A tryptophan at the start of a helix is the landmark of this site on archaeal ribonuclease M5. The starting design, a 76-residue minibinder, gathers several helices around its broad indole ring.

Target sequence: MDYEQTLEELEEVLTELREENKTVPIIVEGDKDIAALRKLEMPGEIIRFNKGRSVPDFCDIIAQKHKNIILLTDWDWRGNRLCLSIKKHLENYVNCNLKYREVFTKRSICRTVEGLPSWIETLKNKIHPE

Starting binder: PKLTIDQAKDQFIEDLKKGATPFIGEKVFDQAGVTTKAQGKAFLRELARRNPDYRADINRMMRQLFGIDLDDPDDQ

Backbone model:
């Protein structure tokens, strides 16, 4: 793995994500994912999937309030299935941006949003070992 | 049913050839009725056995989805 190129690509994506998040909410699975995105300096609205609601009910609420969202659930088994379920319910009503999730999935050894800050620190240490 | 298990395996390989996103595998799982972790693991293990040229790509998916490494005998 080219650690420097990987870190550069992740930092470019994070810069774009910060800019888009100023006006577009990010959908995540849990509170630890919110904390991770705040460590990565996301400035805008972050919406946690509400475990007390079905996916269709959650998506109805999202569609009433937003025309654009960023989907950023974890990319393990459960997170992928949740992401696809949300996308399927919203795709005819709301623009769902998965661009950032696709890059994180390809460029991360972690399987969760929560793991991104630690992965980025690992990359920095690989590039600057001293 | 949209796909048989064998059709789903063929489609998964075709999607890997195109450099497809992780979601294409998930869509194929849904179309083939692969809905549990145990079914998904079994699917990918057999797919890797039958398609050695794609073992590295399939193992990446196995690590991503299940935290399992096909090359680690303790992950059986």
């Amino acid at each position: 793995m080219d650690y420097e190129q990987t870190l550069e690509e992740l930092e470019e994506v994070l810069t774009e994500l910060r800019e888009e998040n100023k006006t577009v909410p990010i959908i995540v699975e849990g509170d630890k994912d919110i904390a991770a995105l705040r460590k990565l300096e996301m400035p805008g609205e972050i919406i946690r999937f509400n475990k007390g609601r079905s996916v269709p009910d959650f998506c109805d609420i999202i569609a009433q309030k937003h025309k654009n969202i960023i989907l950023l659930t974890d990319w393990d088994w459960r997170g992928n299935r949740l992401c696809l379920s949300i996308k399927k319910h919203l795709e005819n009503y709301v623009n769902c941006n998965l661009k950032y999730r696709e890059v994180f999935t390809k460029r991360s050894i972690c399987r969760t949003v929560e793991g991104l800050p630690s992965w980025i620190e690992t990359l920095k240490n690989k590039i600057h070992p001293e | 049913p949209k796909l048989t298990i064998d059709q789903a395996k063929d489609q998964f390989i075709e999607d890997l050839k195109k450099g497809a996103t992780p979601f294409i595998g998930e869509k194929v799982f849904d179309q083939a009725g692969v809905t549990t972790k145990a079914q998904g693991k079994a699917f990918l293990r057999e797919l890797a056995r039958r398609n050695p040229d794609y073992r590295a790509d399939i193992n990446r998916m196995m690590r991503q989805l299940f935290g399992i490494d096909l090359d680690d005998p303790d992950d059986q």

Every structure and every change in binding described here is computed, not measured. Each candidate is an edited copy of the incumbent, the best design so far.

## Candidate 1: F66M

Binder F66, in helix 4, rests against that tryptophan, target W77. Introduced into the starting design, F66M produces a large loss in predicted binding. The variant has no reliable docked position, so contacts cannot explain the loss, though flexible methionine may be a poor substitute for a flat ring.

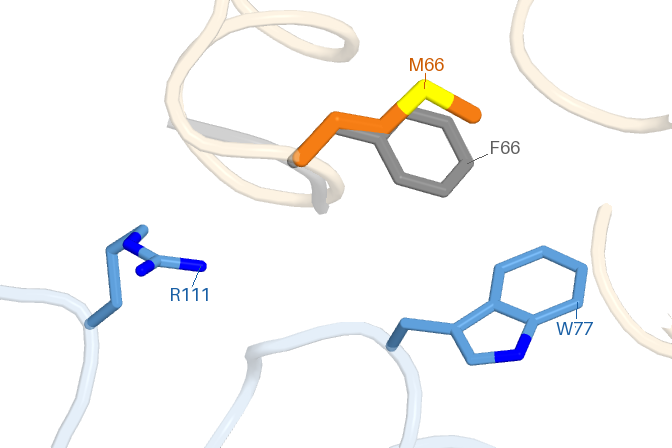
F66M laid onto the earlier pose, with the old side chain gray, the new one orange, and target W77 and R111 blue. In every panel, a dashed line is a polar contact in that particular model; the text goes by what most predictions agree on, which may be fewer bonds.

## Candidate 2: K9L/K37E

Binder K9, in helix 1, makes no lasting target contact, while K37, in helix 3, touches target W77. The K9L/K37E mutant should bind more avidly than the incumbent, and both edits carry forward. L9 still lacks a steady contact and E37 still touches W77. Removing positive charge may suit this arginine-bearing stretch of the target, but neither edit can be credited alone.

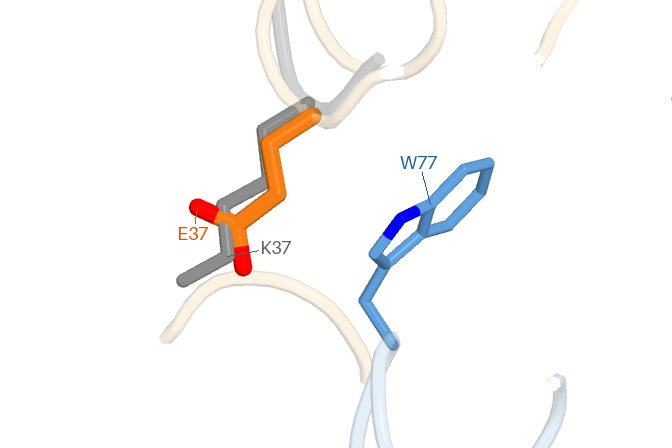
K37E beside target W77.

## Candidate 3: E26M

Binder E26, in helix 2, hydrogen-bonds to target N80, touches L84 and forms a salt bridge with R81. With E26M, predicted binding goes up, making this the incumbent. Methionine lies against target W77, N80 and R81, and covering them apparently outweighs the lost polar bonds. Elsewhere, binder T21 and F23 reach target K106 and K87, respectively, and binder D30 pairs with target K88, although binder Q64 loses its hydrogen bond to target W75.

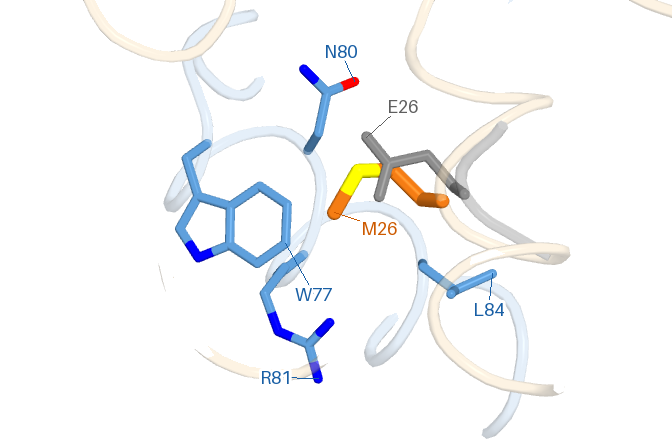
E26M among target W77, N80, R81 and L84.

## Candidate 4: Q64H

Binder Q64, in helix 4, leans on target W75 and hydrogen-bonds to the backbone of T105. Modelled binding by the Q64H variant resembles the incumbent's, so glutamine stays. Histidine touches both residues and bonds to the backbone of target S108 instead, plausibly an even trade.

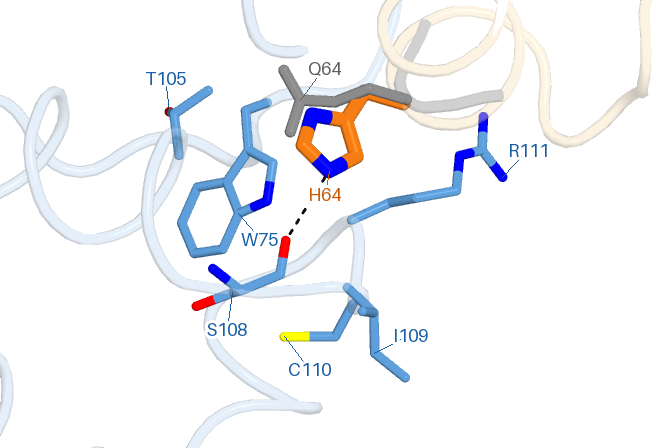
Q64H with target W75, T105, S108 and R111.

## Candidate 5: F29M/L65Q

Binder F29 touches target W77, and binder L65 uses its backbone to hydrogen-bond with target W77 and R111. Introduced together, F29M/L65Q produce no net change in predicted binding, and neither is kept. M29 still meets W77. Q65 retains the W77 bond, drops the R111 bond and adds bonds to target N80 and the W75 backbone. The edits may each be harmless, or may cancel out.

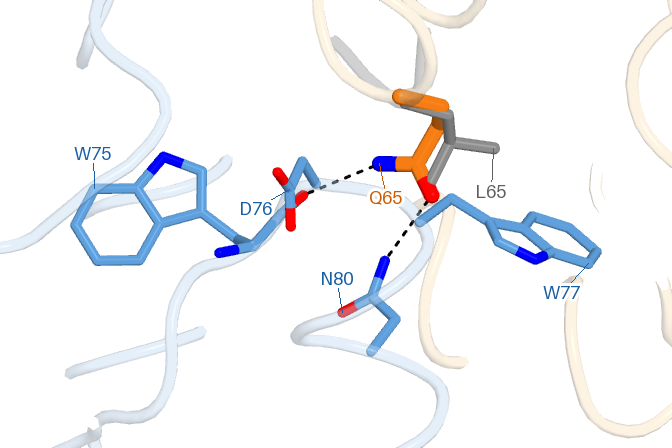
L65Q with target W75, D76, W77 and N80.

## Candidate 6: M26Y

Binder M26 nestles among target W77, N80 and R81. The M26Y mutant is expected to bind less avidly than the incumbent. Tyrosine keeps those neighbors and adds a hydrogen bond to the W77 backbone, but contacts with target K87, T105 and K106 are lost elsewhere. Its rigid ring may nudge the binder out of place where methionine bends to fit.

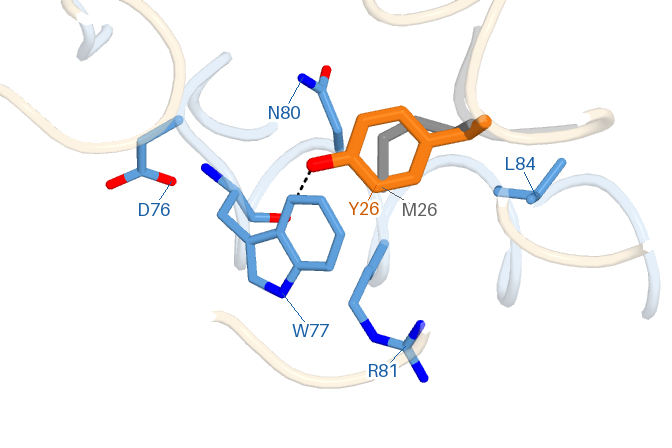
M26Y among target W77, N80, R81 and L84.

## Candidate 7: K27M/G67W

Binder K27 touches target L84 close to the like charge of target K87, and binder G67, in a loop, grazes target R111. With K27M/G67W, computed binding stays put, and the incumbent stands. M27 removes the repulsion but only brushes L84. W67 lies against R111, while binder R63 loses its backbone bond to that arginine, so gains and losses may balance.

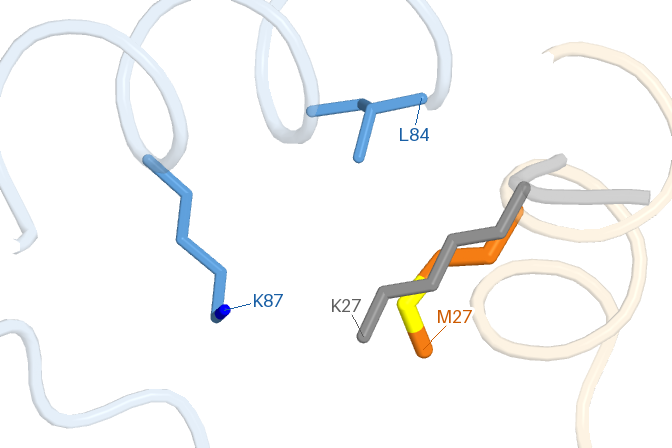
K27M beside target L84 and K87.

## Candidate 8: R60K

Binder R60, in helix 4, hydrogen-bonds to the target backbone at T105 and K106. Predicted binding by the R60K variant is much like the incumbent's, so arginine remains. Lysine holds only the K106 bond, suggesting that another long, positive hydrogen-bond donor serves about as well.

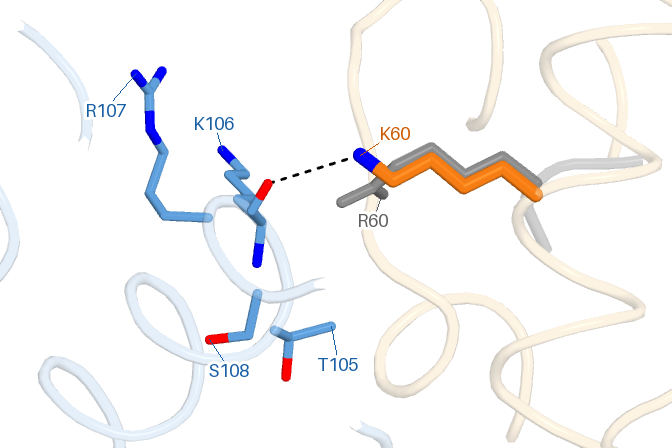
R60K with target T105, K106, R107 and S108.

## Candidate 9: F23L/F66E

Binder F23, in helix 2, sits in a largely nonpolar patch of target C83, L84, K87 and L98, while binder F66 meets target W77. Introduced into the incumbent, F23L/F66E produces a steep loss in modelled binding. L23 reaches only C83 and L84, and E66 merely skims target W77 and R111. Both edits strip away aromatic packing, and either could be responsible.

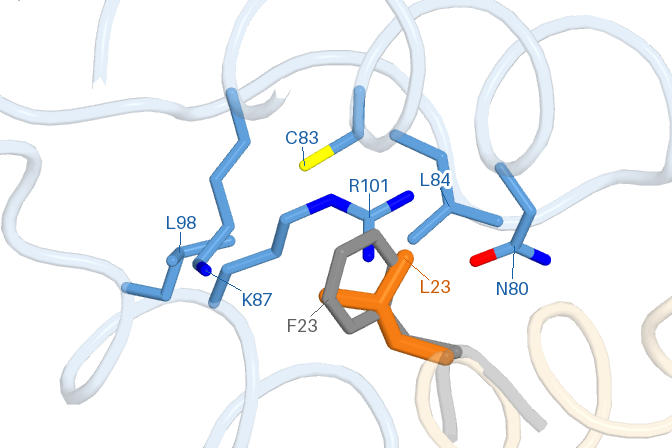
F23L with target C83, L84, K87 and L98.

## Candidate 10: F23Y/T36W

Binder F23 occupies that same patch, and binder T36, in a loop, lies at the fringe of target W77. The F23Y/T36W mutant is predicted to bind far less avidly than the incumbent. No dependable arrangement of the complex emerges. A buried hydroxyl at 23 or crowding at 36 could be the cause, but there are no contacts to tell us.

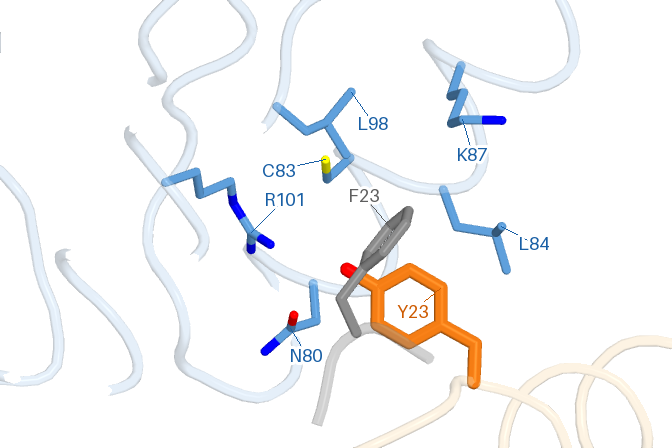
F23Y laid onto the earlier pose, with target C83, L84, K87 and L98.

## Candidate 11: F23M

Binder F23, which spans the patch from target C83 to L98, now changes alone. With F23M, predicted binding goes down. Like leucine, methionine touches target C83 and L84 but misses K87 and L98. Being greasy is apparently not enough, and the patch seems to need the breadth of a phenyl ring.

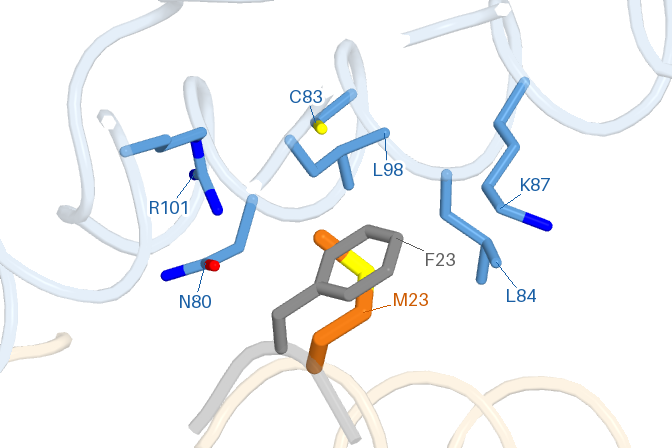
F23M with target C83, L84, K87 and L98.

## Candidate 12: R60E/Q64Y

Binder R60 and Q64 both bond to the target backbone around T105, and Q64 also touches target W75. Computed binding by the R60E/Q64Y variant trails the incumbent's by a wide margin. Y64 preserves glutamine's contacts and adds a bond to target S108, whereas E60 has no stable partner. Glutamate cannot donate hydrogen bonds to backbone carbonyls, which makes it the likelier culprit, though the edits are not tested separately.

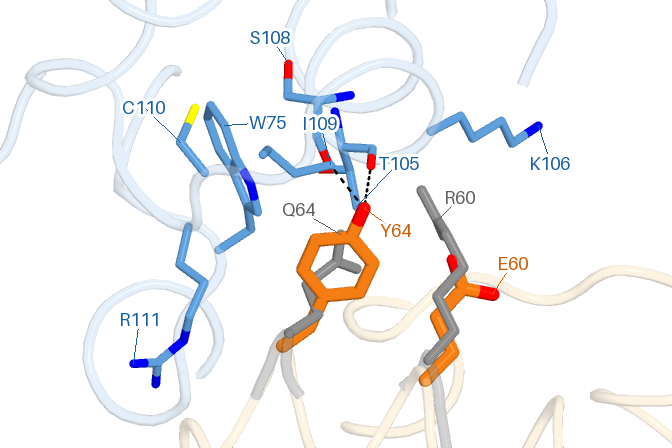
R60E/Q64Y with target W75, T105, K106, S108 and R111.

## Candidate 13: L65R

Binder L65 holds target W77 and R111 through its backbone. Introduced into the incumbent, L65R produces a large loss in expected binding. Those bonds survive, so the local contacts do not explain it, although binder T21 and R60 both let go of target K106. Since neutral glutamine is tolerated here alongside F29M, arginine's length or positive charge may be the trouble.

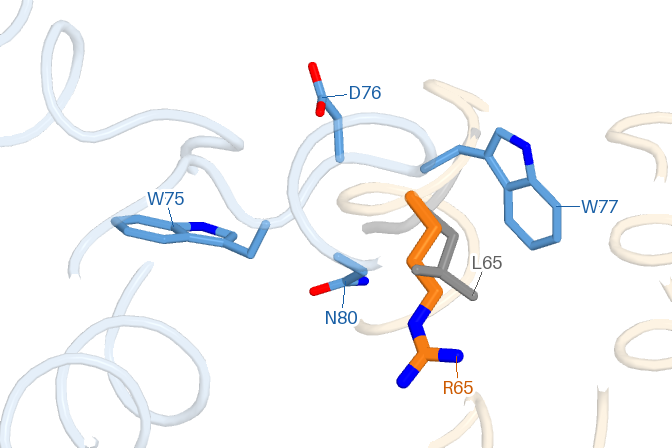
L65R with target W75, D76, W77 and N80.

## Candidate 14: P22H

Binder P22, at the start of helix 2, rests on target T105. The P22H mutant should bind less avidly than the incumbent. Histidine meets target L98, R101 and E102 instead, and binder T21 parts from target K106. The larger ring probably shifts this end of the helix.

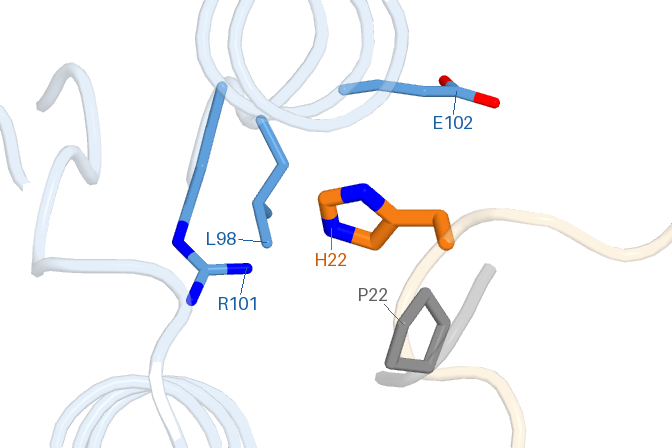
P22H with target L98, R101 and E102, the old binder laid onto the new pose.

## Candidate 15: E37F

Binder E37 flanks target W77. With E37F, predicted binding drops sharply. The complex cannot be placed with confidence, so any reason is tentative. Lysine and glutamate both dock here, hinting that the position suits a flexible, polar side chain more than a bulky ring.

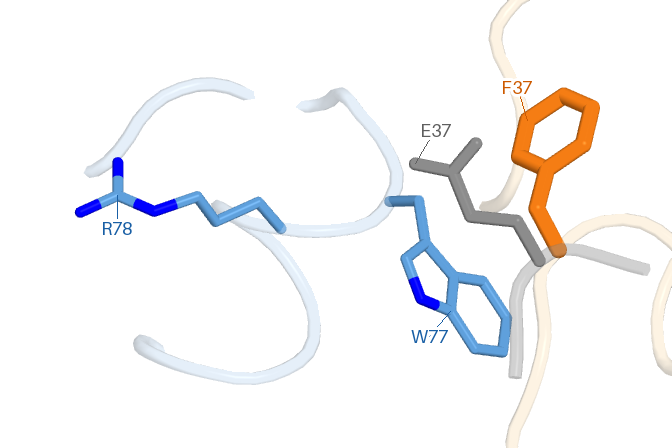
E37F beside target W77 and R78.

## Candidate 16: P22T

Binder P22, still against target T105, now becomes threonine. Modelled binding by the P22T variant surpasses the incumbent's, and the edit is kept. T22 hydrogen-bonds to target N80, as does the backbone of binder F23. Compact, polar threonine seems to settle the helix tip against N80, which neither proline nor the larger histidine achieves in this design.

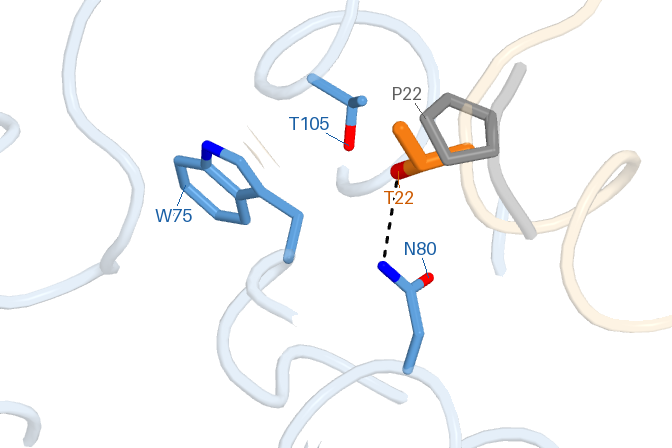
P22T with target W75, N80 and T105.

## What this target wants

The best design is candidate 16, carrying K9L/P22T/E26M/K37E. It is predicted to bind far better than the start, with a confidently modelled interface.

Final binder: PKLTIDQALDQFIEDLKKGATTFIGMKVFDQAGVTTEAQGKAFLRELARRNPDYRADINRMMRQLFGIDLDDPDDQ

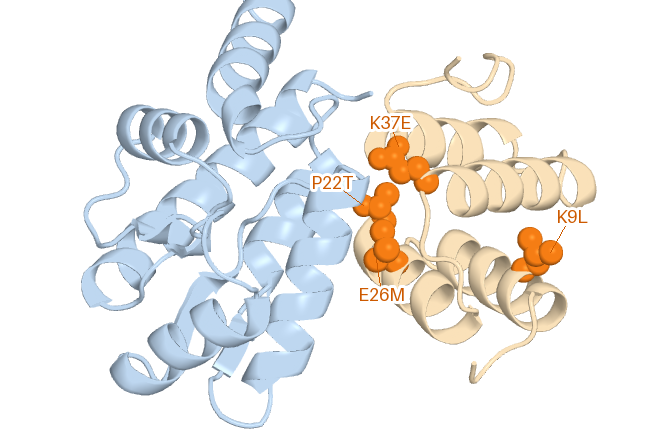
The final complex, with the target pale blue, the binder pale orange and the side chains that differ from the start as orange spheres.

The predictions favor a binder that surrounds target W77 with a pliable nonpolar methionine at 26, a phenylalanine at 66 and a flexible polar residue at 37, where glutamate gains in company with K9L. They also favor phenylalanine at binder position 23 to cover target C83, L84, K87 and L98, and a small hydrogen-bonding residue at 22 to engage target N80.

Binder positions 63 to 65 contribute backbone hydrogen bonds to target R111 and W77. Some side chains nearby have latitude, with histidine accepted at 64 and lysine at 60.

The predictions disfavor giving up the binder's phenyl rings at 23 or 66, adding aromatic rings at 22, 26 or 37, placing arginine at 65 and, less certainly, placing an acid at 60. An extra local contact appears to be worth little if it unseats the rest of the interface.